Q: The target is an Arm DNA-binding domain-containing protein from Neisseria, possibly just one domain of it.

Target sequence: MKLNERQIKNAIPSEKPFKLNDGKGLYLYINRNGGKLWRFDFSYNGKRKTLSIGKYPTVSLVEARQAAENARCLLVSPPYFYTTICI

Starting nanobody, numbered sequentially along the chain: QVQLQESGGGLVQPGGSLRLSCAASGSSFINLYFGWYRQAPGKQRELVAAIKNDGSTNYADSVKGRFTISRDNAKNTVYLQMNSLKPEDTAVYYCTAIDLTELRYYWGQGTQVTVSS

Folding the sequences together gives this model.
């Protein structure tokens, strides 16, 4: 929720891959060749896991946020424990 | 690698029904969670229904009572039954999947649904 489209478009690759955080485990991973990959980090059974969501711009910022929210609701909680913000 | 193919879109009058299909291949179907997104012209894509491998479902408030998501494990296919269609349901509908073993989100190419008088 901290990223905007200008930040994403203007992100320039560097010698080392880096990430731009959006919050709640969602980030844009910038690889060395300039690929921009949405990833979602979460905890499952005490272990840290990473979900690959897709490539920017095919997957937009809004879509990535929705995919991360859907994944959070489906992977971490049973449906009857959903908050009002899950679908 | 999962491949998703949507079908069943078309033109329908208000109050009508359509059933969308999403055929999945390239991974064990039982390990996939599915969802349907839609994108109306000029609007952002929104998730409207989701189904887990245990059959449990969730729906957006805008479609509850009208849409039903289901899965047929024998046919490796997910369905969206859309009843009582309204003009505001006009959108491109996308099937999506989460592969629990590879931890990847997959996106379909979409099928057009148009609800018009």
């Amino acid at each position: 929720m901290k990223l905007n489209e200008r930040q994403i478009k203007n992100a320039i690759p560097s010698e080392k891959p880096f990430k731009l955080n959006d919050g709640k485990g969602l980030y844009l991973y910038i690889n060395r060749n300039g690929g921009k990959l949405w990833r979602f980090d979460f905890s499952y059974n005490g272990k840290r896991k990473t979900l690959s969501i897709g490539k920017y711009p095919t997957v937009s910022l809004v879509e990535a946020r929705q995919a991360a929210e859907n994944a959070r609701c489906l992977l971490v909680s049973p449906p009857y424990f959903y908050t009002t913000i899950c679908i | 690698q999962v491949q998703l193919q949507e079908s069943g879109g078309g033109l329908v009058q208000p109050g009508g029904s359509l059933r969308l299909s999403c055929a999945a291949s390239g991974s064990s179907f039982i390990n996939l969670y599915f969802g349907w997104y839609r994108q109306a012209p000029g609007k952002q894509r929104e998730l409207v229904a989701a189904i887990k491998n245990d059959g449990s479902t969730n729906y957006a408030d805008s479609v509850k009572g009208r849409f039903t998501i289901s899965r047929d494990n024998a046919k490796n296919t997910v369905y969206l039954q859309m009843n009582s269609l309204k003009p505001e349901d006009t959108a491109v509908y996308y099937c999506t999947a989460i592969d629990l073993t590879e931890l990847r989100y997959y996106w379909g190419q979409g099928t057009q649904v148009t609800v018009s008088s």

A: All structures and effects on binding here are inferred by computation, not observed in experiments.

Q: How does Y33F+L103Y+R104I+Y105V affect recognition of the target?

A: Recognition is predicted to suffer, so the starting design remains the running best. In CDR3, the binder's Tyr105 rests against target Ala67 and hydrogen-bonds to Asn70. Valine loses both contacts, though it gains Leu51. That may be the cost, since binder positions 33 and 104 keep their contacts and Tyr103 merely trades target Thr50 for Phe42, but no change is isolated.

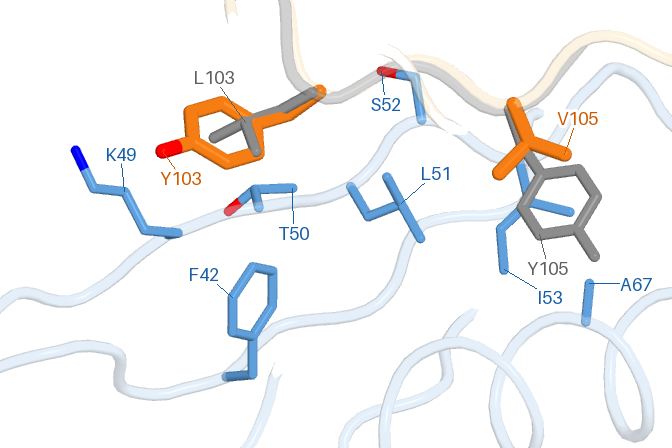
L103Y and Y105V near target Phe42, Leu51 and Ala67, with old side chains gray, new ones orange and target residues blue. Here and below, any dashes link polar atoms that lie close in one sampled model; the description keeps to bonds found in a majority of the models.

Q: Is K52Y+N58H+Y59I+L100F favourable for binding?

A: No, it is predicted to be strongly unfavourable. In CDR2, the binder's Tyr52 reaches target Pro78 and shifts a hydrogen bond from the backbone of Leu74 to that of Val76, while binder positions 58 and 59 lose touch with target Ile87. The binder's Phe100 gains target Phe42 and Leu75, but its Tyr33 lets go of Leu75. The new aromatic contacts apparently cannot make up for the disruption.

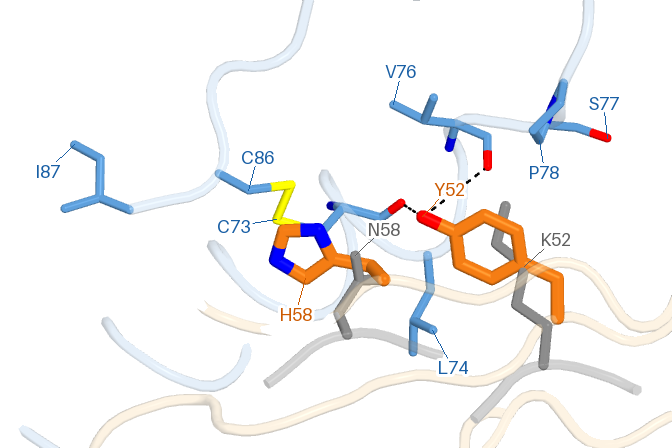
K52Y and N58H beside target Leu74, Val76, Pro78 and Ile87.

Q: Which way does affinity move with L103F?

A: Predicted affinity stays about where it is, and the change is not kept. Like leucine, the binder's Phe103 lies against target Lys49 and Leu51 and forms a backbone hydrogen bond with Ser52. The ring gives up target Thr50 and reaches Phe42 and Tyr44, so there seems to be room for a larger hydrophobic group but little reward.

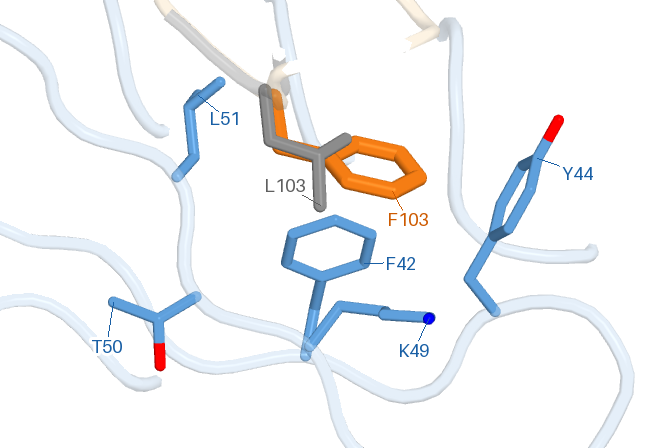
L103F among target Phe42, Tyr44, Lys49 and Leu51.

Q: Is binding gained or reduced with Y33R+K52L+I98V+R104G?

A: Gained, in the prediction, and this variant becomes the running best. In CDR1, the binder's Tyr33 simply leans on target Leu74 and Leu75, whereas arginine hydrogen-bonds to Tyr44 and to the backbone of Leu74 and Val76. Its long side chain ends in several hydrogen-bond donors, which suit exposed backbone carbonyls.

The binder's Leu52 gives up lysine's contacts with target Leu74 and settles against Phe81, and neighbouring CDR2 residues also engage target Phe81 and Tyr82. Binder Val98 adds target Leu74 and Leu75 to its contact with Ala71, while position 104 stays peripheral. The credit belongs to the set for now.

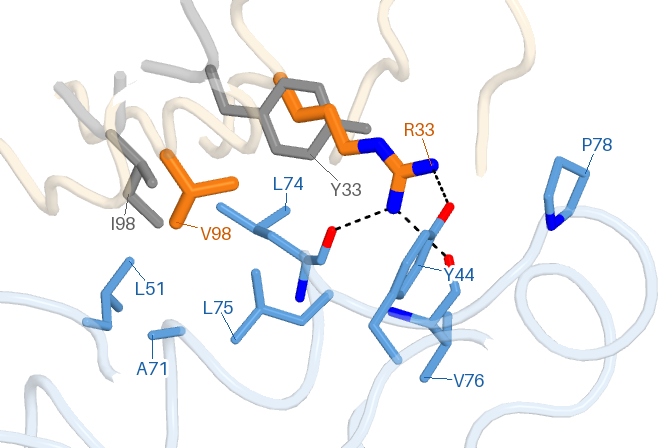
Y33R and I98V near target Tyr44, Ala71, Leu74, Leu75 and Val76.

Q: What does R33M+G35W+I51Y+L100W do to recognition?

A: Predicted recognition falls sharply, and the variant has no reliable placement on the target. Methionine cannot reproduce the hydrogen bonds of the binder's Arg33. Tryptophan might also crowd binder position 35, near target Leu74, or position 100, where leucine fits against target Phe42, Tyr44 and Leu75. These possibilities and any effect of I51Y cannot be separated here.

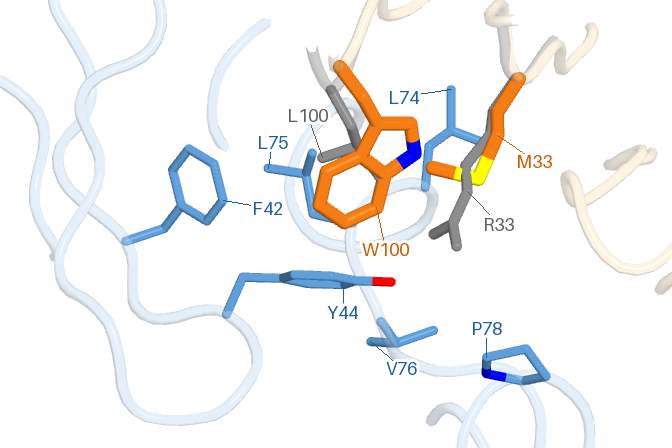
L100W and R33M laid onto the earlier design's pose, near target Phe42, Tyr44, Leu74 and Leu75.

Q: Does R33M alone count as a favourable change?

A: No, it is predicted to be very unfavourable, again leaving the binding position uncertain. Methionine is long and flexible like arginine, but has neither its charge nor its donors. The binder's links to target Tyr44 and the backbone of Leu74 and Val76 therefore look central to this arrangement.

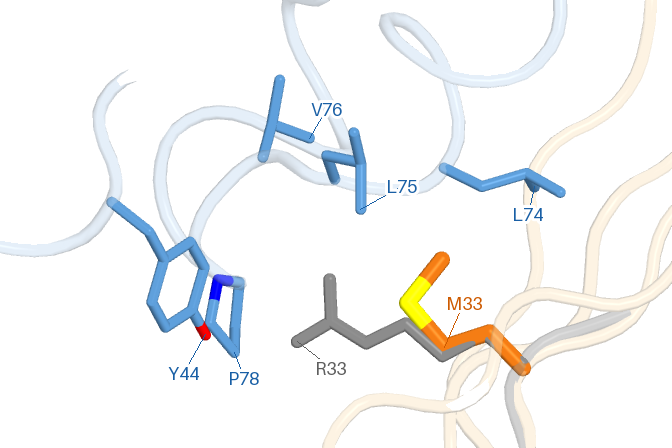
R33M laid onto the earlier design's pose, beside target Tyr44, Leu74 and Val76.

Q: In which direction does R33E+N58V take affinity?

A: Far downward in the prediction, with no dependable model of the complex. Glutamate would put a negative hydrogen-bond acceptor where the binder's Arg33 donates to the target backbone. Valine cannot make the side-chain hydrogen bonds available to binder Asn58, which bonds to the backbone of target Phe81. Losing the arginine could be enough, so the cost of N58V is unknown.

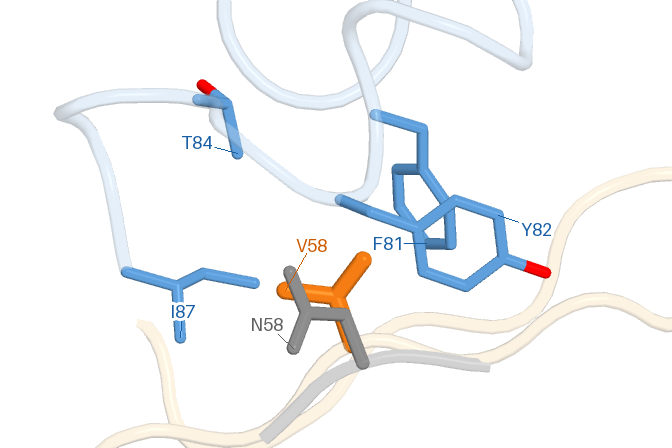
N58V laid onto the earlier design's pose, near target Phe81, Tyr82 and Ile87.

Q: Does R33M+Y105F gain binding or reduce it?

A: It greatly reduces predicted binding, and no convincing pose emerges. Phenylalanine keeps the ring that the binder's Tyr105 sets against target Leu51, Ala67 and Ala71, removing only the hydroxyl. Since R33M does comparable damage alone, this says little about that hydroxyl.

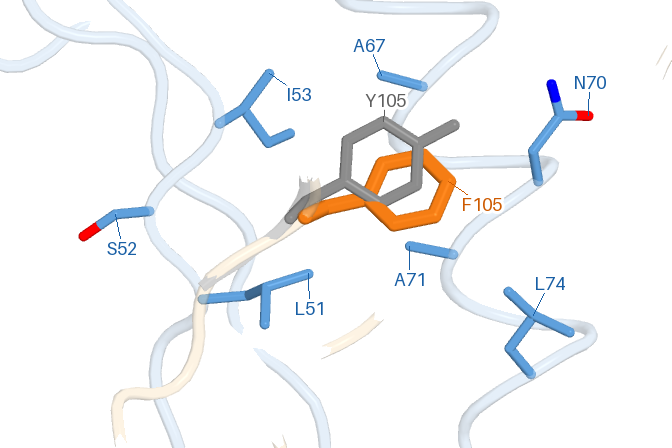
Y105F laid onto the earlier design's pose, among target Leu51, Ala67, Asn70 and Ala71.

Q: How well is the target recognised with L52K+S56T+T57A+V98I?

A: Much less well, according to the prediction. Binder positions 52, 56 and 57 all lose their hold on target Phe81 and Tyr82, plausibly because charged lysine is a poor replacement for leucine against an aromatic ring. Binder Ile98 trades target Leu75 for Leu51. Arg33 remains in the binder but loses its bond to target Val76, suggesting that it needs support from the surrounding fit.

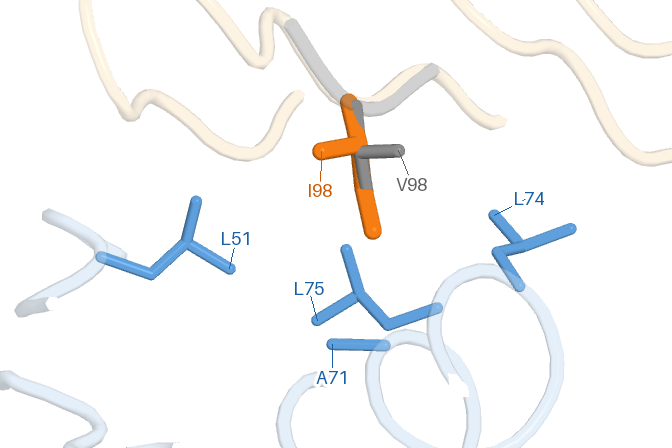
V98I among target Leu51, Ala71, Leu74 and Leu75.

Q: Could you say whether G104R is favourable?

A: Yes, it is predicted to be favourable, and it joins the running best, restoring the starting residue. Glycine and arginine at this binder position both only graze target Leu51 and Ser52, so the contacts do not explain the gain. Replacing flexible glycine might steady CDR3, where the residues on either side form backbone hydrogen bonds with target Ser52.

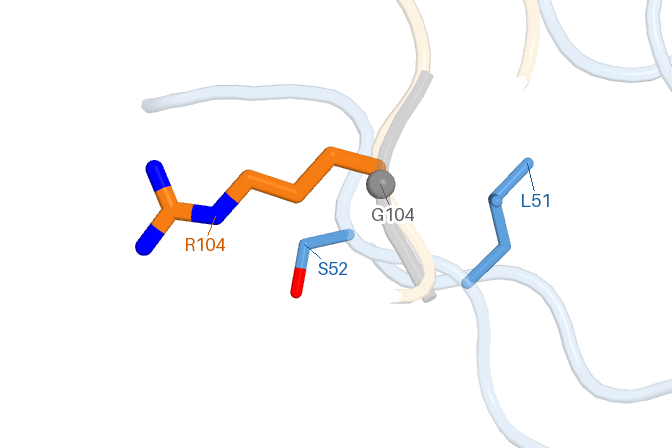
G104R next to target Leu51 and Ser52.

Q: Where does affinity go with F34L+A50W+Y59M+Y105L?

A: Steeply downward, by prediction, and the complex cannot be modelled with confidence. The binder's Tyr105 spans target Leu51, Ile53, Ala67 and Ala71 and hydrogen-bonds to Asn70, and leucine has neither its ring nor its hydroxyl. Tryptophan may also be too large where binder Ala50 meets target Phe81. Binder positions 34 and 59 have little contact to lose, but no single cause is established.

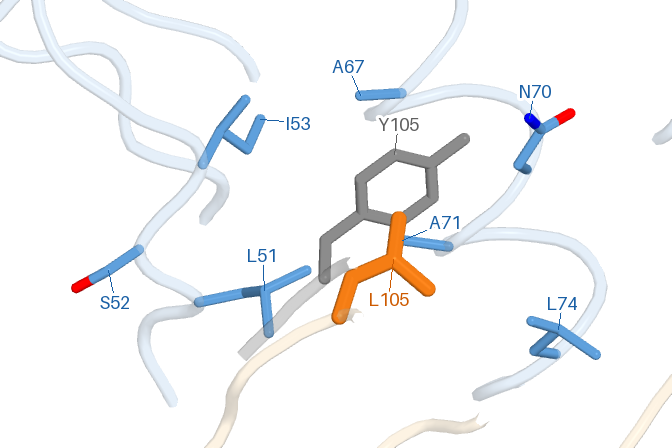
Y105L among target Leu51, Ile53, Ala67, Asn70 and Ala71.

Q: Is there a gain or a loss of binding with F34L+L100S+L103H+Y105S?

A: A large predicted loss, with no trustworthy pose. Besides the change at position 34, three CDR3 side chains become smaller or more polar. In the running best, binder Leu100 covers target Tyr44 and Leu75, binder Leu103 meets target Phe42 and Lys49, and binder Tyr105 lies between a target strand and helix. Stripping so much nonpolar surface at once is a likely explanation.

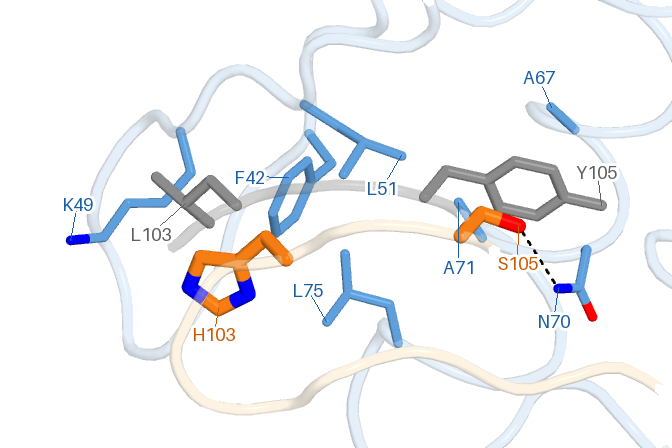
L103H and Y105S near target Phe42, Lys49, Leu51 and Ala67.

Q: What is the effect of L52M on recognition?

A: Predicted recognition looks essentially the same, so the running best keeps leucine. Methionine at binder position 52 maintains the contact with target Phe81, although the binder's Ser56 loses its hydrogen bond to target Tyr82. Either hydrophobic side chain seems to serve, and that bond appears dispensable.

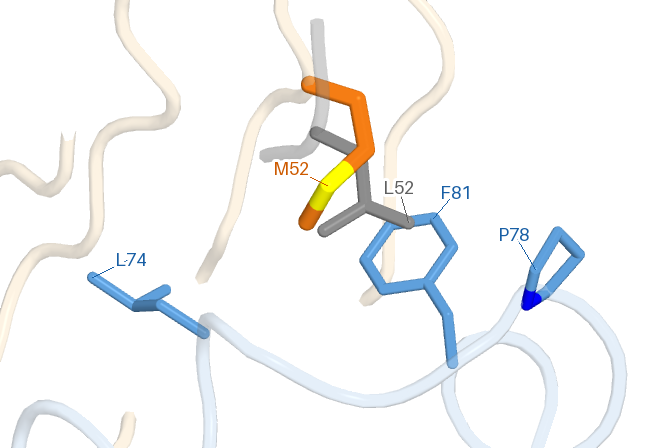
L52M near target Leu74, Pro78 and Phe81.

Q: Is L103E a favourable change?

A: No, the prediction is unfavourable. The binder's Glu103 forms a salt bridge with target Lys49, touches Thr50 and keeps the backbone bond to Ser52, but loses leucine's contact with Phe42. A surface salt bridge competes with water and may not repay the lost hydrophobic contact. That also fits the tolerance for phenylalanine here.

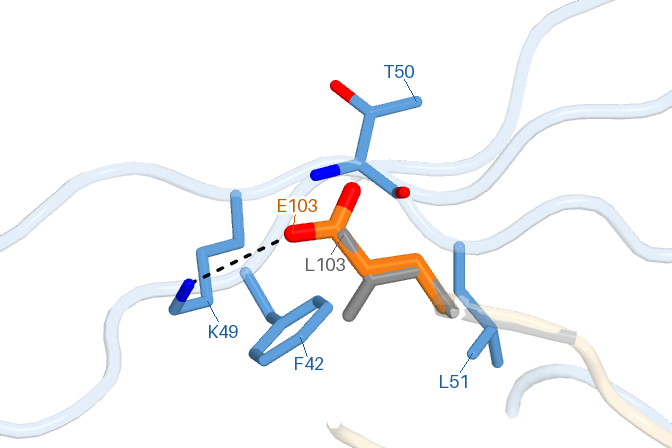
L103E beside target Phe42, Lys49 and Thr50.

Q: Does F34I move affinity up or down?

A: Neither; predicted affinity stays put, and the change is not carried forward. Both side chains at binder position 34 have only marginal contact with target Leu74. This position probably serves the nanobody's own core more than the interface.

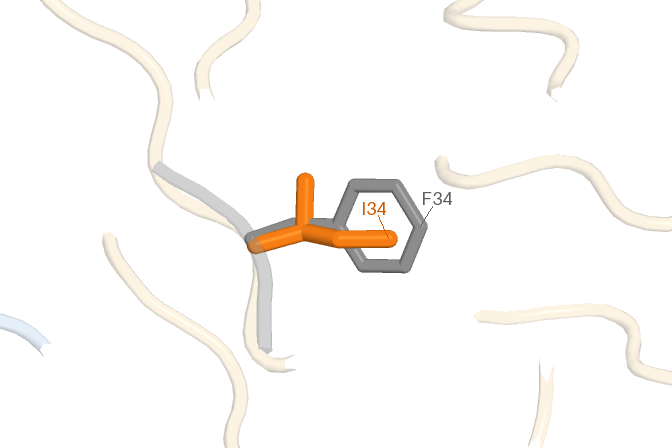
F34I, with no target residue close enough to be drawn.

Q: Is binding gained or reduced by R33L?

A: Greatly reduced in the prediction, with no well-defined placement. Leucine might preserve the nonpolar contact between the binder's Arg33 and target Leu74, but its side chain cannot bond to Tyr44 or the target backbone. As with methionine, hydrophobicity seems to be no substitute.

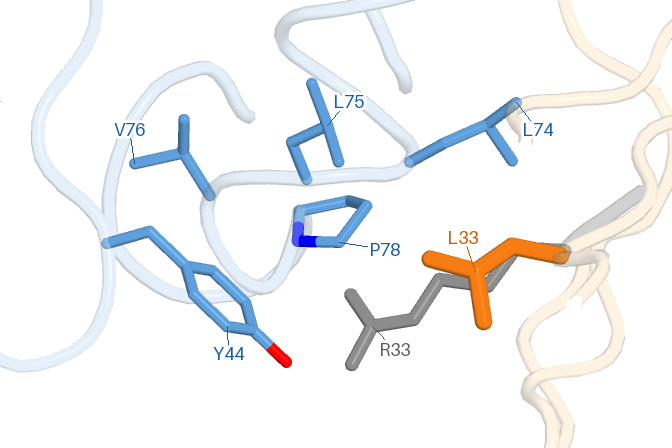
R33L near target Tyr44, Leu74 and Val76.

Q: How does recognition respond to G35L+L52V?

A: It is predicted to improve, making this variant the running best. The binder's Gly35 hardly reaches target Leu74, while leucine rests against both Leu74 and Asn70, apparently filling a gap. Binder Val52 retains target Phe81 with a smaller side chain.

Elsewhere, the binder's Arg45 and Thr96 engage target Asn70 and its Leu47 gains target Cys86, though its Tyr37 loses a hydrogen bond to the Asn70 backbone. The contacts point toward G35L, but neither change is tested alone.

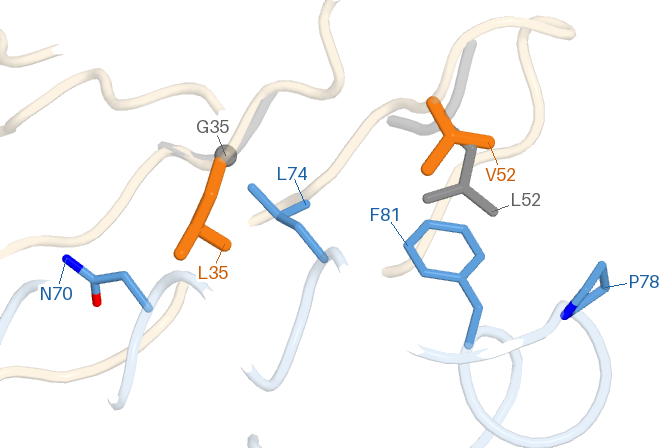
L52V and G35L near target Asn70, Leu74 and Phe81.

Q: Would R33Y be favourable in this setting?

A: No, returning to the starting tyrosine is predicted to be strongly unfavourable. It still touches target Leu74 but makes none of arginine's hydrogen bonds. The binder's Leu35 also loses target Asn70 and Leu74, and a new salt bridge between binder Arg45 and target Glu63 does not compensate. The arginine seems to position the binder so that neighbouring contacts can form.

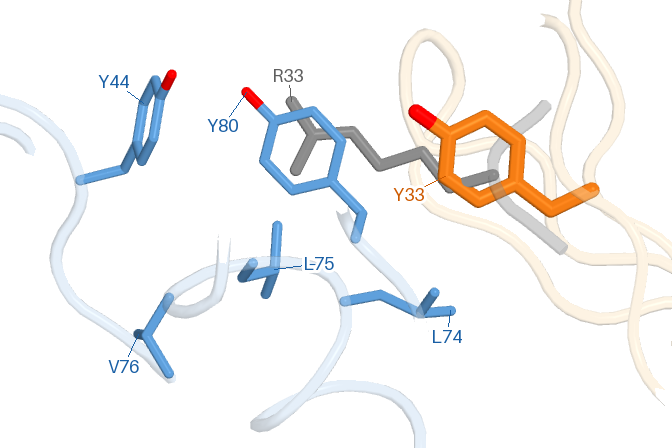
R33Y beside target Tyr44, Leu74, Val76 and Tyr80.

Q: Which way does R33H+S56N+T57N+L100I shift affinity?

A: Far downward, in the prediction. The binder's His33 keeps target Leu74 but loses the hydrogen bonds, perhaps because histidine is shorter and usually uncharged. Binder Ile100 withdraws from target Phe42 and Tyr44 and only brushes Leu75, while the two asparagines alter little. Both losses could contribute.

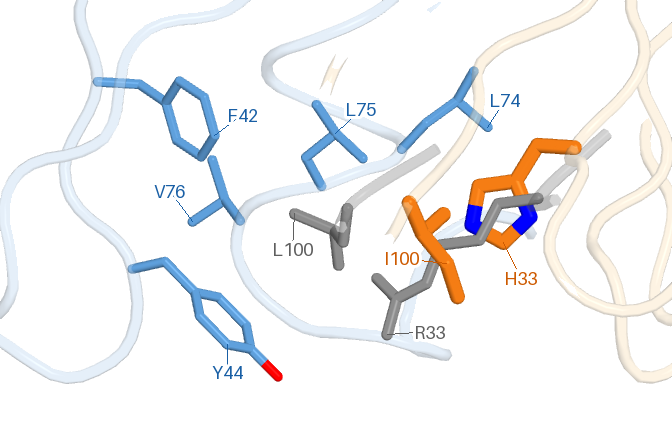
R33H and L100I near target Phe42, Tyr44, Leu74 and Leu75.

Q: Which design is best overall?

A: The one carrying Y33R+G35L+K52V+I98V relative to the start. It is predicted to bind far better than the starting nanobody, and its interface is modelled with confidence.

Its sequence is: QVQLQESGGGLVQPGGSLRLSCAASGSSFINLRFLWYRQAPGKQRELVAAIVNDGSTNYADSVKGRFTISRDNAKNTVYLQMNSLKPEDTAVYYCTAVDLTELRYYWGQGTQVTVSS

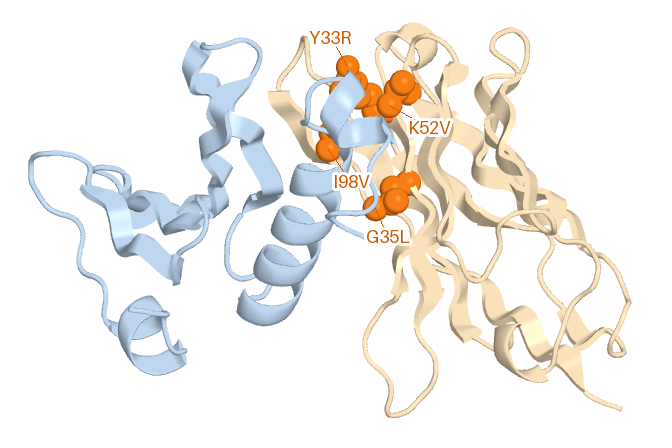
The final complex, with the target pale blue, the binder pale orange and side chains that differ from the start as orange spheres.

Q: What does this target want from a binder?

A: Most clearly, the predictions favour arginine at binder position 33, hydrogen-bonding to target Tyr44 and the backbone of Leu74 and Val76. Around it they favour modest hydrophobic side chains: binder Leu35 against target Asn70 and Leu74, binder Val98 against target Ala71, Leu74 and Leu75, and valine, leucine or methionine at binder position 52 against target Phe81.

Further along CDR3, they favour leucine at 100 and leucine or phenylalanine at 103 to cover target Phe42, arginine over glycine at 104, and tyrosine at 105 to bridge target Leu51 and the helix bearing Ala67 and Asn70. The backbone at binder positions 103 and 105 pairs with target Ser52. The preferences at 35, 98, 100 and 105 are less certain because they come from combined changes.

The predictions argue against replacing the binder's Arg33 and against trading hydrophobic contact at 103 for a salt bridge. More tentatively, they argue against shrinking its Tyr105 or pulling CDR2 away from target Phe81.